# An antibody Fv against a DUF1330 domain: a study in side-chain replacement

Target, a DUF1330 domain-containing protein from Alphaproteobacteria: MPTYIVGDIHISDPASYQAHLPRALATIARFGGRVVAGGGKIDLLEGDPMPERVFIIEFPTADAARRWYQSDDYQEALKTRLSASHGRVFLIEGNEISGAVPVAGLDAGKH

Starting Fv: VH: QVQLVQSGGGVVQPGRSLKLSCLASGYTILGFIMNWVKQRPGRGLEWIGRINVYEGSIHYNQDFKDRFTISRDKSKNTLYLQMNSLRPEDTAVYYCARGLALPLHDWGQGTLVTVSS VL: DIQMTQSPSTLSASVGDRVTITCKASENIKNFVSWYQQKPGKAPKLLIYGASRLHTGVPSRFSGSGSGTDFTLTISSLQPDDFATYYCGQSYSYPATFGQGTKVEVK

Computed backbone of the complex, before any changes:
């Protein structure tokens, strides 16, 4: 079952935050993950406050996501992110609907 | 909540060995990095090292690397500190602690080791 | 190794006092400082991480500040529960190191 790492953070040092990204992204790819959203426009539909920076990373399994997060390589990149931001980062295990929704006639025509 | 329950201490003579245990229990998503910390009577805290319990990778404080070994048993959810060739200056309380990147969030209750003739 | 130097070593204070403890790192460690409280016979408890972020459940009278090499823990109005020993620690580089501690005791 796919697993998602979701971050809802406040960036206090944009330059350092940017500097950690190449290293962090390399570790994500190595553990089979992909960034499904990160740093895009946020439209607040309900509630408050407005999120500042949100990212969503998909991993093939919960074990892969946990192994990634705890890996020594990611932990080194994480030091830089933590110096440059604060907030919440959490893991959500997917369920059967996350990969099973049929899209008749809309088969990812975006190639 | 995470609980860390320690055992294995006691009084031993110089040159002997002890193996300390730290049993982790409770819910946690982030129980991957485990540490050992030493506190001599009336002294501050000394970091011994840490282990990534999934990868098995270890970082040691060089002052401890030659006589102390960190290990774990994933099936028992237990962290170990093997202490060899014990000396009187190893007399201390030893803590296991859980932490990611910076802070040591959760601490065991401590295990007293007394090395005396 | 990064040396962490706390001052003062001992501090006598009364309930209601503002207490300030400082910690100096031997090199730049950005904000990779944590503060811990320890009472006799007990394990340390985390108070502050990232130099200034309050750990969950810690009373708001505790605060942390600083970056680089100079860090401060402040207790705005000392309470009876706050008489303890306080340690700063860094994990910016291996080995992680701690200050020697500051004992806050009844005046």
């Amino acid at each position: 079952m796919p697993t998602y790492i979701v971050g809802d953070i406040h960036i206090s040092d944009p330059a350092s935050y940017q500097a950690h990204l190449p290293r962090a992204l390399a570790t994500i790819a190595r553990f089979g993950g992909r960034v499904v959203a990160g740093g895009g426009k946020i439209d607040l539909l309900e509630g408050d406050p407005m999120p500042e920076r949100v990212f969503i990373i998909e991993f093939p399994t919960a074990d892969a996501a946990r192994r990634w997060y705890q890996s020594d390589d990611y932990q080194e990149a994480l030091k830089t992110r933590l110096s440059a931001s604060h907030g919440r980062v959490f893991l959500i295990e997917g369920n059967e609907i996350s990969g099973a929704v049929p899209v008749a006639g809309l088969d990812a025509g975006k190639h | 909540q995470v609980q860390l329950v320690q055992s294995g201490g006691g009084v031993v003579q110089p040159g002997r060995s002890l193996k300390l245990s730290c049993l982790a229990s409770g819910y946690t998503i982030l129980g991957f990095i485990m540490n050992w910390v030493k506190q001599r009577p009336g002294r501050g805290l000394e970091w011994i090292g840490r282990i990534n319990v999934y990868e098995g990778s270890i970082h040691y404080n060089q002052d401890f690397k030659d006589r102390f070994t960190i290990s774990r048993d994933k099936s028992k959810n237990t962290l170990y500190l093997q202490m060899n060739s014990l000396r009187p200056e190893d007399t201390a309380v030893y803590y296991c602690a859980r932490g990611l990147a910076l802070p040591l969030h959760d601490w065991g209750q401590g295990t007293l080791v007394t090395v005396s003739s | 190794d990064i040396q962490m130097t706390q001052s003062p070593s001992t501090l006598s204070a009364s309930v209601g006092d503002r207490v300030t403890i400082t910690c100096k790192a031997s090199e730049n460690i950005k904000n990779f400082v944590s503060w811990y409280q320890q009472k006799p016979g007990k394990a340390p408890k985390l108070l502050i991480y990232g130099a200034s972020r309050l750990h969950t459940g810690v009373p708001s009278r505790f605060s942390g500040s600083g970056s680089g090499t100079d860090f401060t823990l402040t207790i705005s109005s000392l309470q009876p529960d706050d008489f303890a020993t306080y340690y700063c620690g860094q994990s910016y580089s291996y080995p992680a190191t701690f200050g020697q501690g500051t004992k806050v005791e009844v005046k």

The site is largely helical, running from Asp63 to Ser83, with His86 on a strand just beyond. It mixes charged residues (Arg66, Arg67, Asp72, Lys79), amides (Gln70, Gln75) and hydrophobic groups (Tyr69, Leu82). Heavy-chain loops initially meet the stretch from Tyr69 to Gln75, and light-chain loops meet Lys79, Ser83 and His86.

Antibody residues carry the prefix H: or L: and are numbered sequentially along each chain; unprefixed residues belong to the target. Each mutant is compared with its parent, the best design so far. All structures and binding changes here are computational predictions, not observations.

## 1. H:R50N + H:N52R

In CDR-H2, H:Arg50 forms a salt bridge with Asp72, and H:Asn52 hydrogen-bonds to the Gln70 backbone. Exchanging them gives a predicted loss, and the mutant cannot be placed reliably on the target. The loop's composition is unchanged, so the positions of charge and amide probably matter. The parent stays.

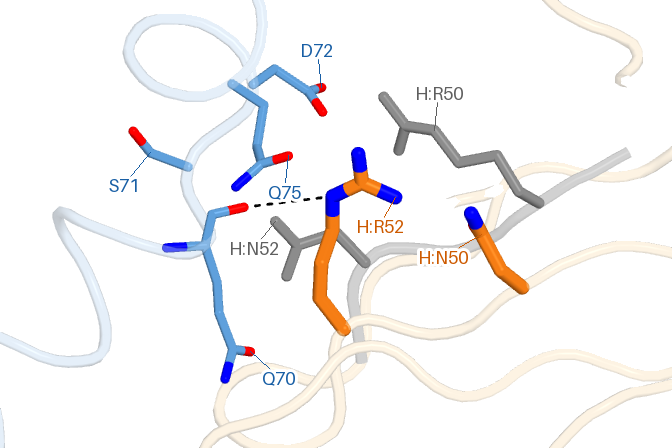
H:R50N and H:N52R near Gln70, Ser71, Asp72 and Gln75, with old side chains gray, new ones orange and target residues blue. Throughout, dashed lines are the polar contacts of just the one model drawn; only those that persist from model to model count as bonds in the text.

## 2. H:G31F + H:Y54D

H:Gly31 in CDR-H1 has no stable target contact, while H:Tyr54 in CDR-H2 rests against Gln70. The modelled interface improves, and both replacements are carried forward.

H:Phe31 lies against Asp63, Arg66 and Arg67, and H:Asp54 forms a salt bridge with Arg67. Both plausibly contribute, since arginine offers a flat surface to a ring and a charge to a carboxylate. Meanwhile L:Asn31 trades its Ser83 contact for a hydrogen bond to the Leu82 backbone.

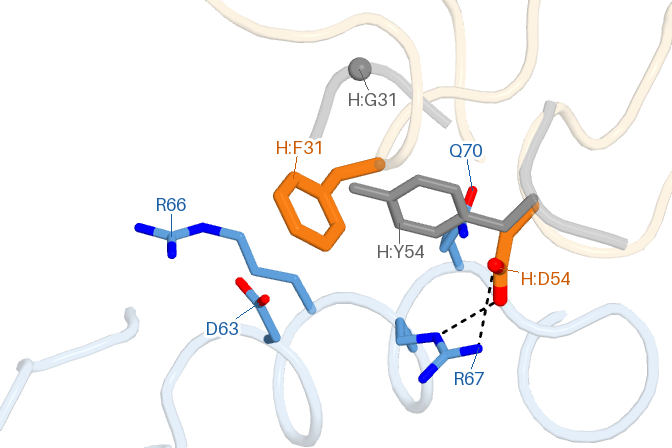
H:G31F and H:Y54D beside Asp63, Arg66, Arg67 and Gln70, with the old binder superimposed on the new pose.

## 3. H:L102M + L:Y92L

H:Leu102 in CDR-H3 touches Leu82, and L:Tyr92 in CDR-L3 hydrogen-bonds through its backbone to Lys79. This mutant is expected to be a stronger binder and becomes the parent.

Both contacts persist, and H:Leu100 now reaches Gln70. Flexible methionine may settle better against Leu82, while a backbone bond needs no aromatic ring, but the two effects cannot be separated.

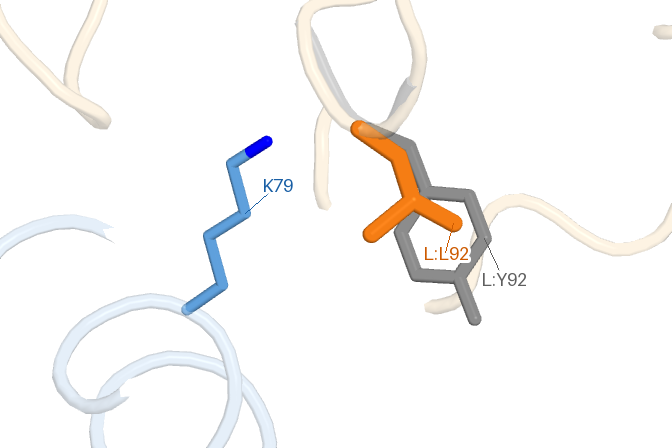
L:Y92L next to Lys79.

## 4. H:F32G + L:R53W

H:Phe32 bonds to Gln70 through its backbone, and L:Arg53 in CDR-L2 leans on His86. The pair is predicted to be tolerated, without advantage, so the parent is retained.

Glycine preserves the backbone bond, and tryptophan still covers His86. Neither contact appears to require the original side chain.

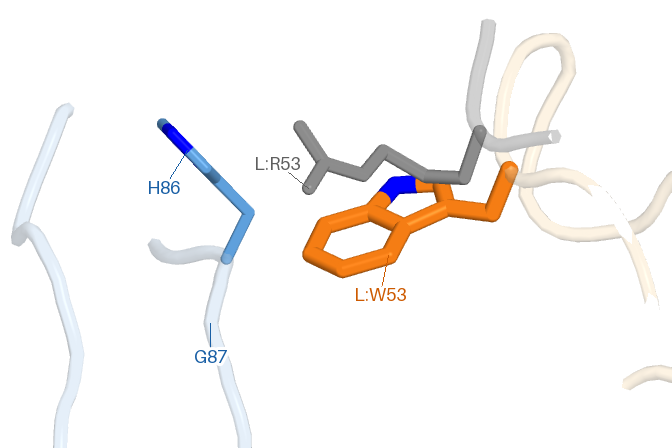
L:R53W near His86 and Gly87.

## 5. H:D54E + L:N31L

H:Asp54 is salt-bridged to Arg67, and L:Asn31 in CDR-L1 hydrogen-bonds to the Leu82 backbone. These replacements are expected to hurt and are dropped.

H:Glu54 touches Arg67 without the salt bridge, L:Leu31 has no lasting contact, and H:Leu100 leaves Tyr69 and Gln70. The longer acid may fit less well, and leucine lacks asparagine's hydrogen-bonding amide; either could be responsible.

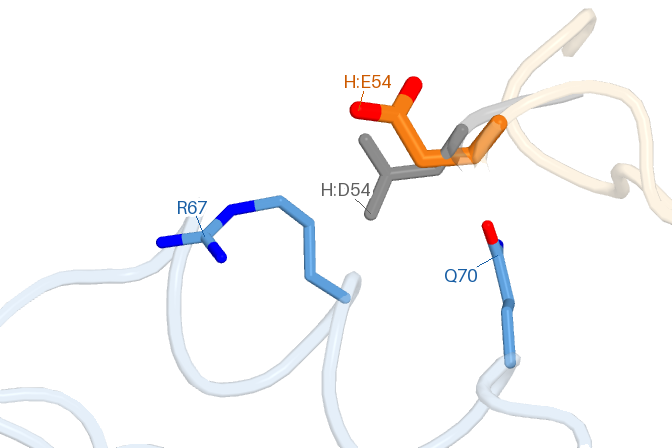
H:D54E beside Arg67 and Gln70.

## 6. H:D54H + H:L100V

H:Asp54 pairs with Arg67, while H:Leu100 in CDR-H3 contacts Tyr69 and Gln70. The result is a large predicted loss, with no dependable binding pose. Histidine removes the negative charge facing Arg67, and shorter, β-branched valine may not reach as leucine does. Neither is kept.

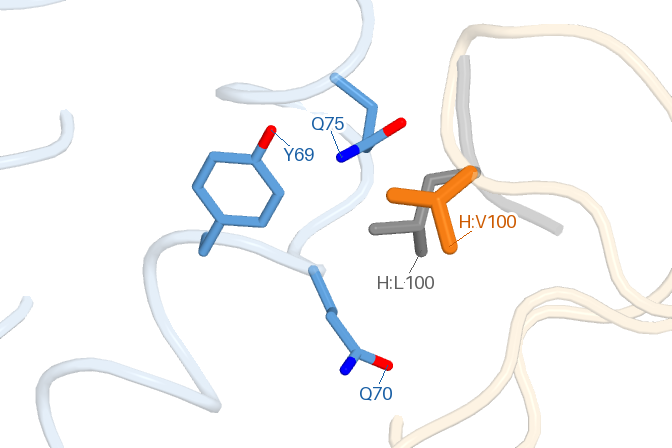
H:L100V near Tyr69, Gln70 and Gln75.

## 7. H:F32I + H:E55N

H:Phe32 makes its backbone bond to Gln70. H:Glu55 in CDR-H2 lies against Ser71 and Asp72 and hydrogen-bonds to the Asp72 backbone, despite the two neighboring negative charges. The mutant is expected to be a much weaker binder and is set aside.

Its placement is uncertain. Asparagine removes the like charge but may be too short to preserve glutamate's contacts. Position H:32 accepted glycine in mutant 4, although branched isoleucine could impose its own cost.

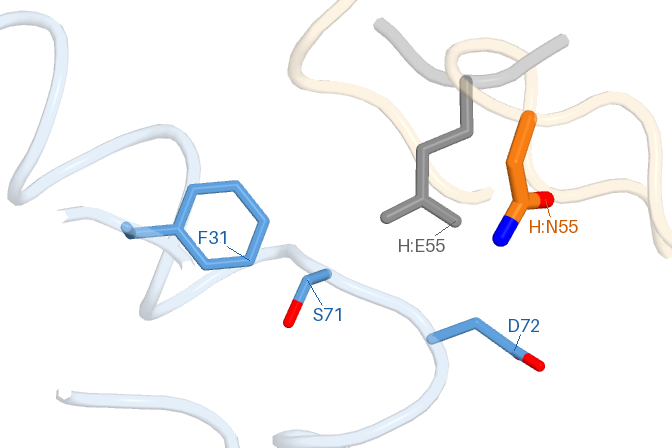
H:E55N near the target's Phe31, Ser71 and Asp72.

## 8. H:R50G + L:S91G

H:Arg50 supplies the salt bridge to Asp72, while L:Ser91 in CDR-L3 only grazes Lys79. The double replacement is predicted to be severely damaging, and no credible pose emerges. As in mutant 1, Asp72 loses its positive partner, which is the likeliest cause; the glycines may also loosen the loops. The parent stands.

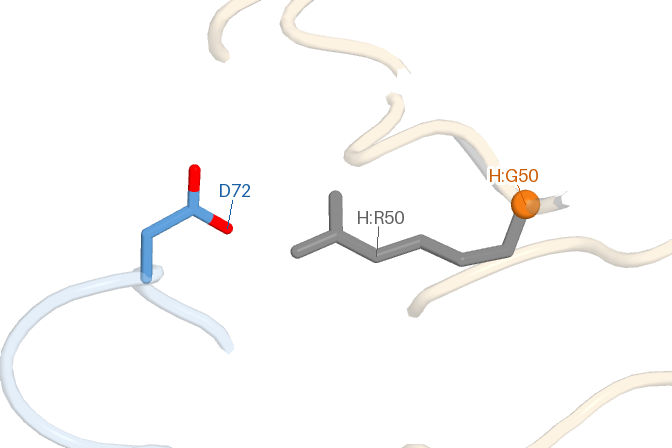
H:R50G near Asp72, with the mutant superimposed on the parent's pose.

## 9. H:N52D + H:A101W

H:Asn52 hydrogen-bonds to Asp72 and the Gln70 backbone. H:Ala101 in CDR-H3 touches Leu78 and bonds through its backbone to Gln75. A large loss is predicted, and the mutant is discarded.

The complex has no well-defined arrangement. Aspartate would put a negative charge in place of a hydrogen-bond donor beside Asp72, and tryptophan may crowd a space that suits a methyl group.

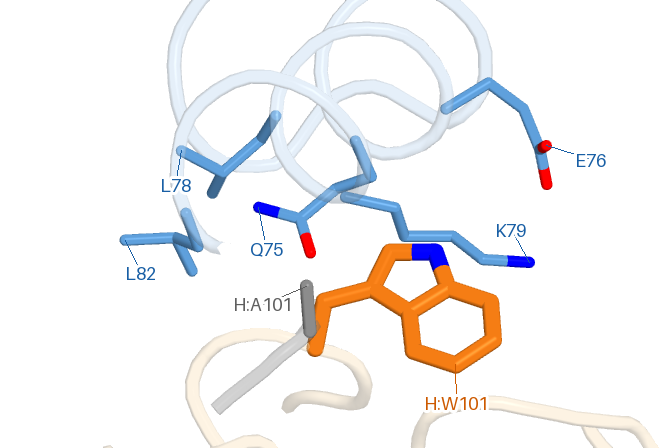
H:A101W among Gln75, Glu76, Leu78, Lys79 and Leu82.

## 10. H:L30E + L:F32L

H:Leu30 in CDR-H1 brushes Arg67 and Gln70, while L:Phe32 in CDR-L1 spans Lys79, Leu82 and Ser83. Predicted binding is essentially unchanged, so the parent remains.

H:Glu30 forms a salt bridge with Arg67, and the L:Ser91 backbone bonds to Lys79, but L:Leu32 holds only Lys79. New polar contacts may offset lost packing, or each change may matter little.

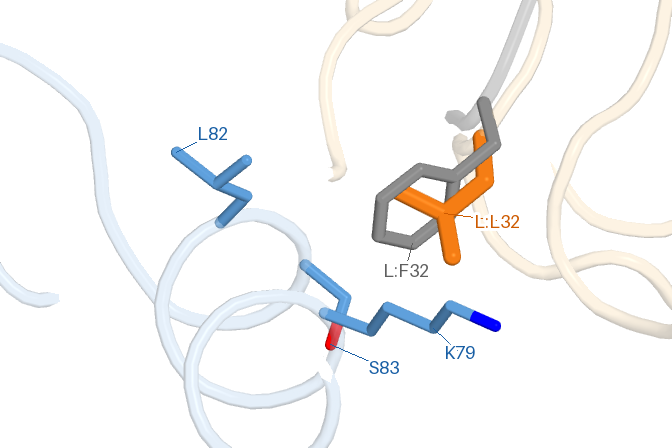
L:F32L beside Lys79, Leu82 and Ser83.

## 11. H:F32M + H:V53G

H:Phe32 has its backbone bond to Gln70, and H:Val53 in CDR-H2 makes no persistent contact. Together the replacements give a predicted gain and enter the parent.

H:Met32 keeps the bond, and H:Gly53 stays clear of the target. Elsewhere H:Tyr27 gains a hydrogen bond to Arg66, H:Ala101 shifts from Leu78 to Lys79, and L:Asn31 releases Leu82. The benefit is probably indirect, through resettling of the loops.

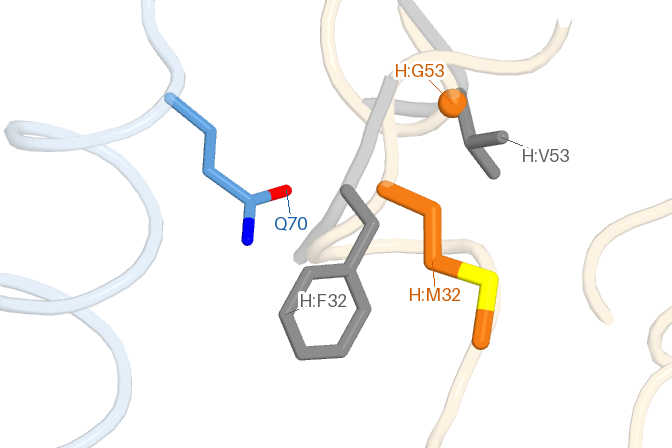
H:F32M and H:V53G near Gln70.

## 12. H:I33L + H:E55H

H:Ile33 in CDR-H1 contacts Gln75, and H:Glu55 sits against Ser71 and Asp72, bonded to the latter's backbone. The modelled interface deteriorates sharply, and the parent is kept.

H:Leu33 reaches Gln70 as well as Gln75, but H:His55 loses the hydrogen bond and scarcely meets Asp72. H:Leu100 also leaves Gln75. Together with mutant 7, this suggests that glutamate's fit outweighs its charge repulsion.

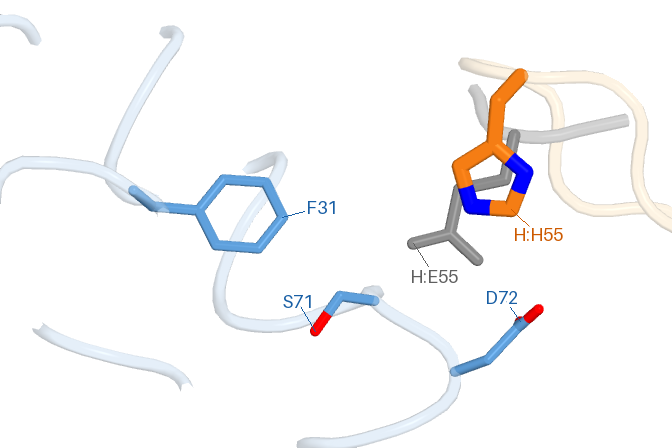
H:E55H near the target's Phe31, Ser71 and Asp72.

## 13. L:K30G + L:L92M

L:Lys30 in CDR-L1 lightly touches Ser83, and L:Leu92 bonds through its backbone to Lys79. The mutant is expected to be a weaker binder and is not adopted.

L:Met92 retains the bond, whereas L:Gly30 loses touch with the target. So small a contact change explains little; glycine may make the loop too mobile.

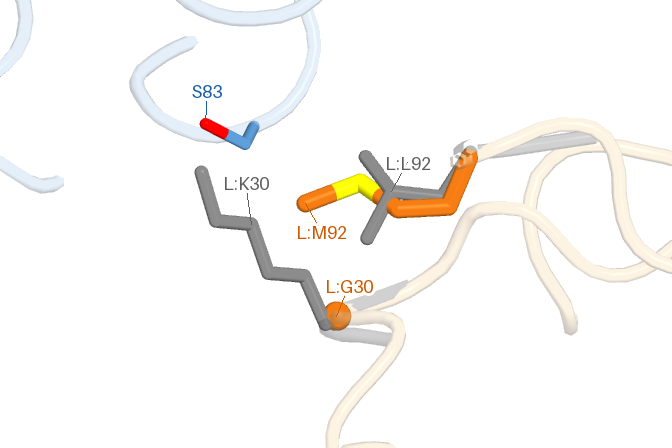
L:K30G and L:L92M, shown with Ser83.

## 14. H:D54E + H:A101G

H:Asp54 pairs with Arg67; H:Ala101 touches Lys79 and makes a backbone bond to Gln75. This combination is predicted to be highly damaging, leaving the parent in place.

The salt bridge and backbone bond both survive. However, H:Gly101 loses Lys79, H:Leu100 loses Gln75, and H:Phe31 moves from Arg67 to Gln70. The longer acid may disturb neighboring packing, while glycine removes a methyl group and may relax CDR-H3. Evidently a salt bridge alone does not secure the predicted fit.

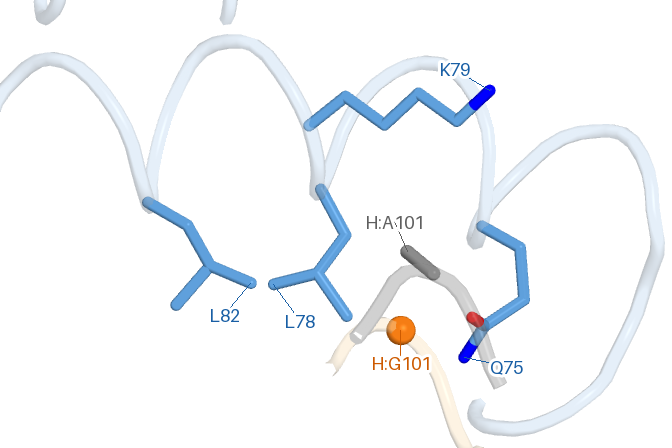
H:A101G near Gln75, Leu78, Lys79 and Leu82.

## 15. H:Y27E + H:G99L

H:Tyr27 in CDR-H1 hydrogen-bonds to Arg66, and H:Gly99 in CDR-H3 has no regular target contact. The pair is predicted to be advantageous and is carried forward.

The contacts do not explain why. H:Glu27 only skims Arg66, and H:Leu99 gains no stable partner. L:Asn31 regains its bond to Leu82, but H:Leu100 leaves Tyr69 and Gln75, and H:Ala101 loses its Gln75 bond. Leucine may restrain the loop where glycine left it flexible.

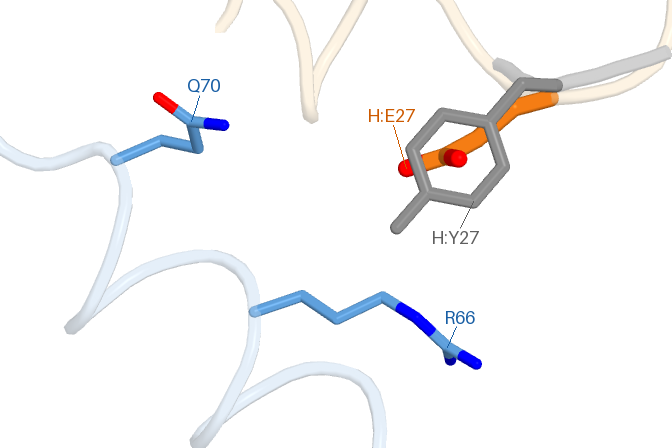
H:Y27E near Arg66 and Gln70.

## 16. H:E27Y + L:F32L

H:Glu27 is in marginal contact with Arg66, and L:Phe32 covers Lys79, Leu82 and Ser83. These replacements are expected to help, and the mutant becomes the parent.

The restored H:Tyr27 both lies against Arg66 and hydrogen-bonds to it, apparently a closer match than opposite charge alone. L:Leu32 touches Leu82 and Ser83, H:Met102 picks up Lys79, and L:Asn31 loses its Leu82 bond. The reversion hints that H:G99L drove the preceding gain, though neither mutant isolates one replacement.

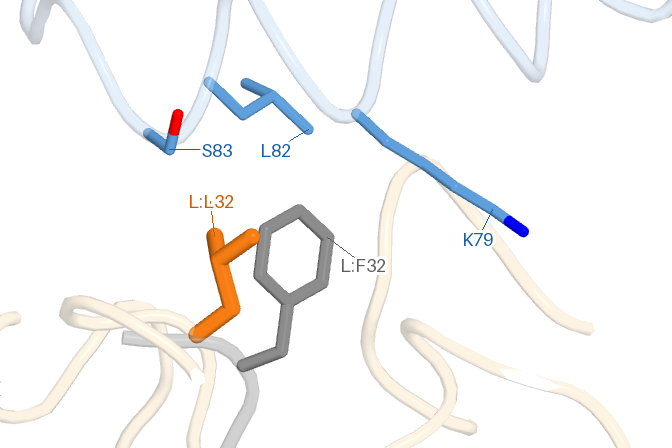
L:F32L with Lys79, Leu82 and Ser83.

## 17. H:L30E + H:I58L + H:P103R + L:I29V

H:Leu30, H:Ile58, H:Pro103 and L:Ile29 lie in CDR-H1, CDR-H2, CDR-H3 and CDR-L1, respectively, and none steadily contacts the target in this parent. The modelled interface improves, and all four replacements are retained.

The new residues also lack stable contacts, including H:Glu30, which paired with Arg67 in mutant 10. Instead H:Ile33 gains Gln70, H:Met102 gains Gln75, and L:Asn31 bonds to Leu82 again, while L:Leu32 leaves Ser83 and L:Leu92 stops packing against Lys79. Altered loop shape is a plausible cause.

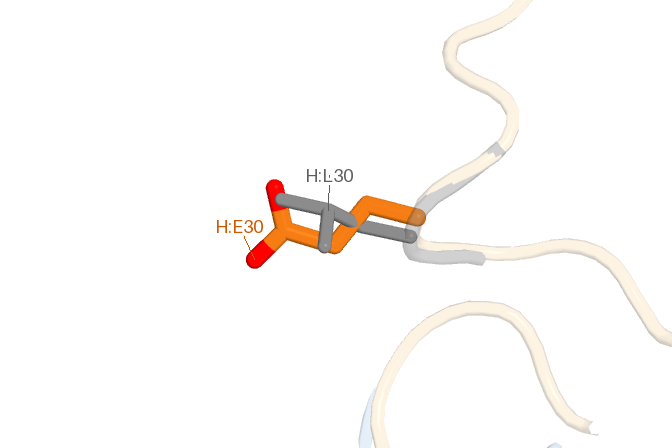
H:L30E, with no target residue near enough to be drawn.

## 18. H:F31L + H:N52Q + H:E55N + H:L99W

H:Phe31 lies across Asp63, Arg66 and Arg67. H:Asn52 bonds to Gln70 and Asp72, H:Glu55 engages Ser71 and Asp72, and H:Leu99 grazes Gln75. The mutant shows a large predicted loss and is not kept.

H:Leu31 gives up Asp63, H:Gln52 holds Gln70 but not Asp72, and H:Asn55 disengages. New contacts, including a hydrogen bond from H:Trp99 to Gln75, do not compensate. Erosion of the network around Asp72 is a likely cause.

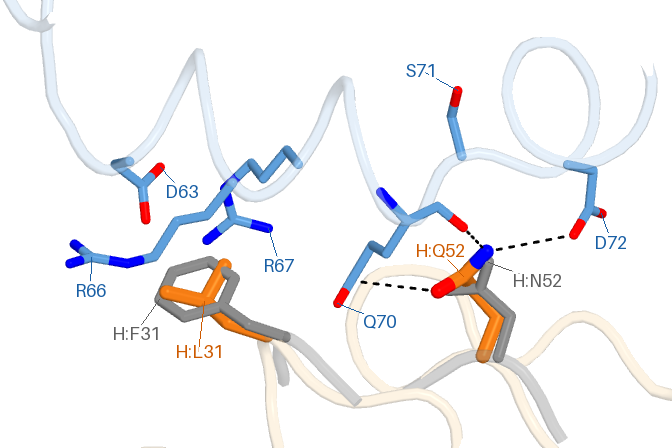
H:F31L and H:N52Q with Asp63, Arg66, Arg67, Gln70, Ser71 and Asp72.

## The final design

Mutant 17 is the best overall. It has a confidently modelled interface and is predicted to bind far more strongly than the starting Fv.

Final Fv: VH: QVQLVQSGGGVVQPGRSLKLSCLASGYTIEFMIMNWVKQRPGRGLEWIGRINGDEGSLHYNQDFKDRFTISRDKSKNTLYLQMNSLRPEDTAVYYCARLLAMRLHDWGQGTLVTVSS VL: DIQMTQSPSTLSASVGDRVTITCKASENVKNLVSWYQQKPGKAPKLLIYGASRLHTGVPSRFSGSGSGTDFTLTISSLQPDDFATYYCGQSLSYPATFGQGTKVEVK

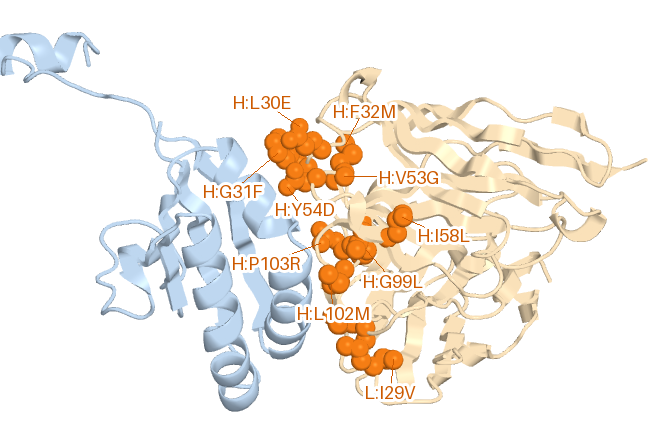
The final complex, with the target pale blue, the binder pale orange and side chains that differ from the start as orange spheres.

## What the target favors

Because replacements were tested in groups, these preferences are inferences. The predictions most consistently favor an intact polar network around Asp72: H:Arg50 for the salt bridge, H:Asn52 to link Gln70 and Asp72, and H:Glu55 to reach the Asp72 backbone, with H:Ser57 also hydrogen-bonding to Asp72. Every mutant altering H:50, H:52 or H:55 is a predicted loss, even when it removes a like charge.

At Arg66 and Arg67, the predictions favor aromatic rings at H:27 and H:31 and a short acid at H:54, although H:Asp54 finally contacts Arg67 without a clear salt bridge. Farther along, they favor aliphatic side chains: H:Ile33 against Gln70 and Gln75, H:Met102 across Gln75, Lys79 and Leu82, and L:Leu32 on Lys79. L:Asn31 supplies an amide for the Leu82 backbone, L:Leu92 bonds to Lys79 through its own backbone, L:Lys30 touches Ser83, and L:Arg53 engages His86, where tryptophan also appears tolerated.

The predictions argue against lengthening or neutralizing H:Asp54, shortening H:Leu100, replacing H:Ala101 with either glycine or tryptophan, and stripping the polar side chains from L:30 and L:31. With these features preserved, they favor exploring loop residues that do not touch the target but may position those that do.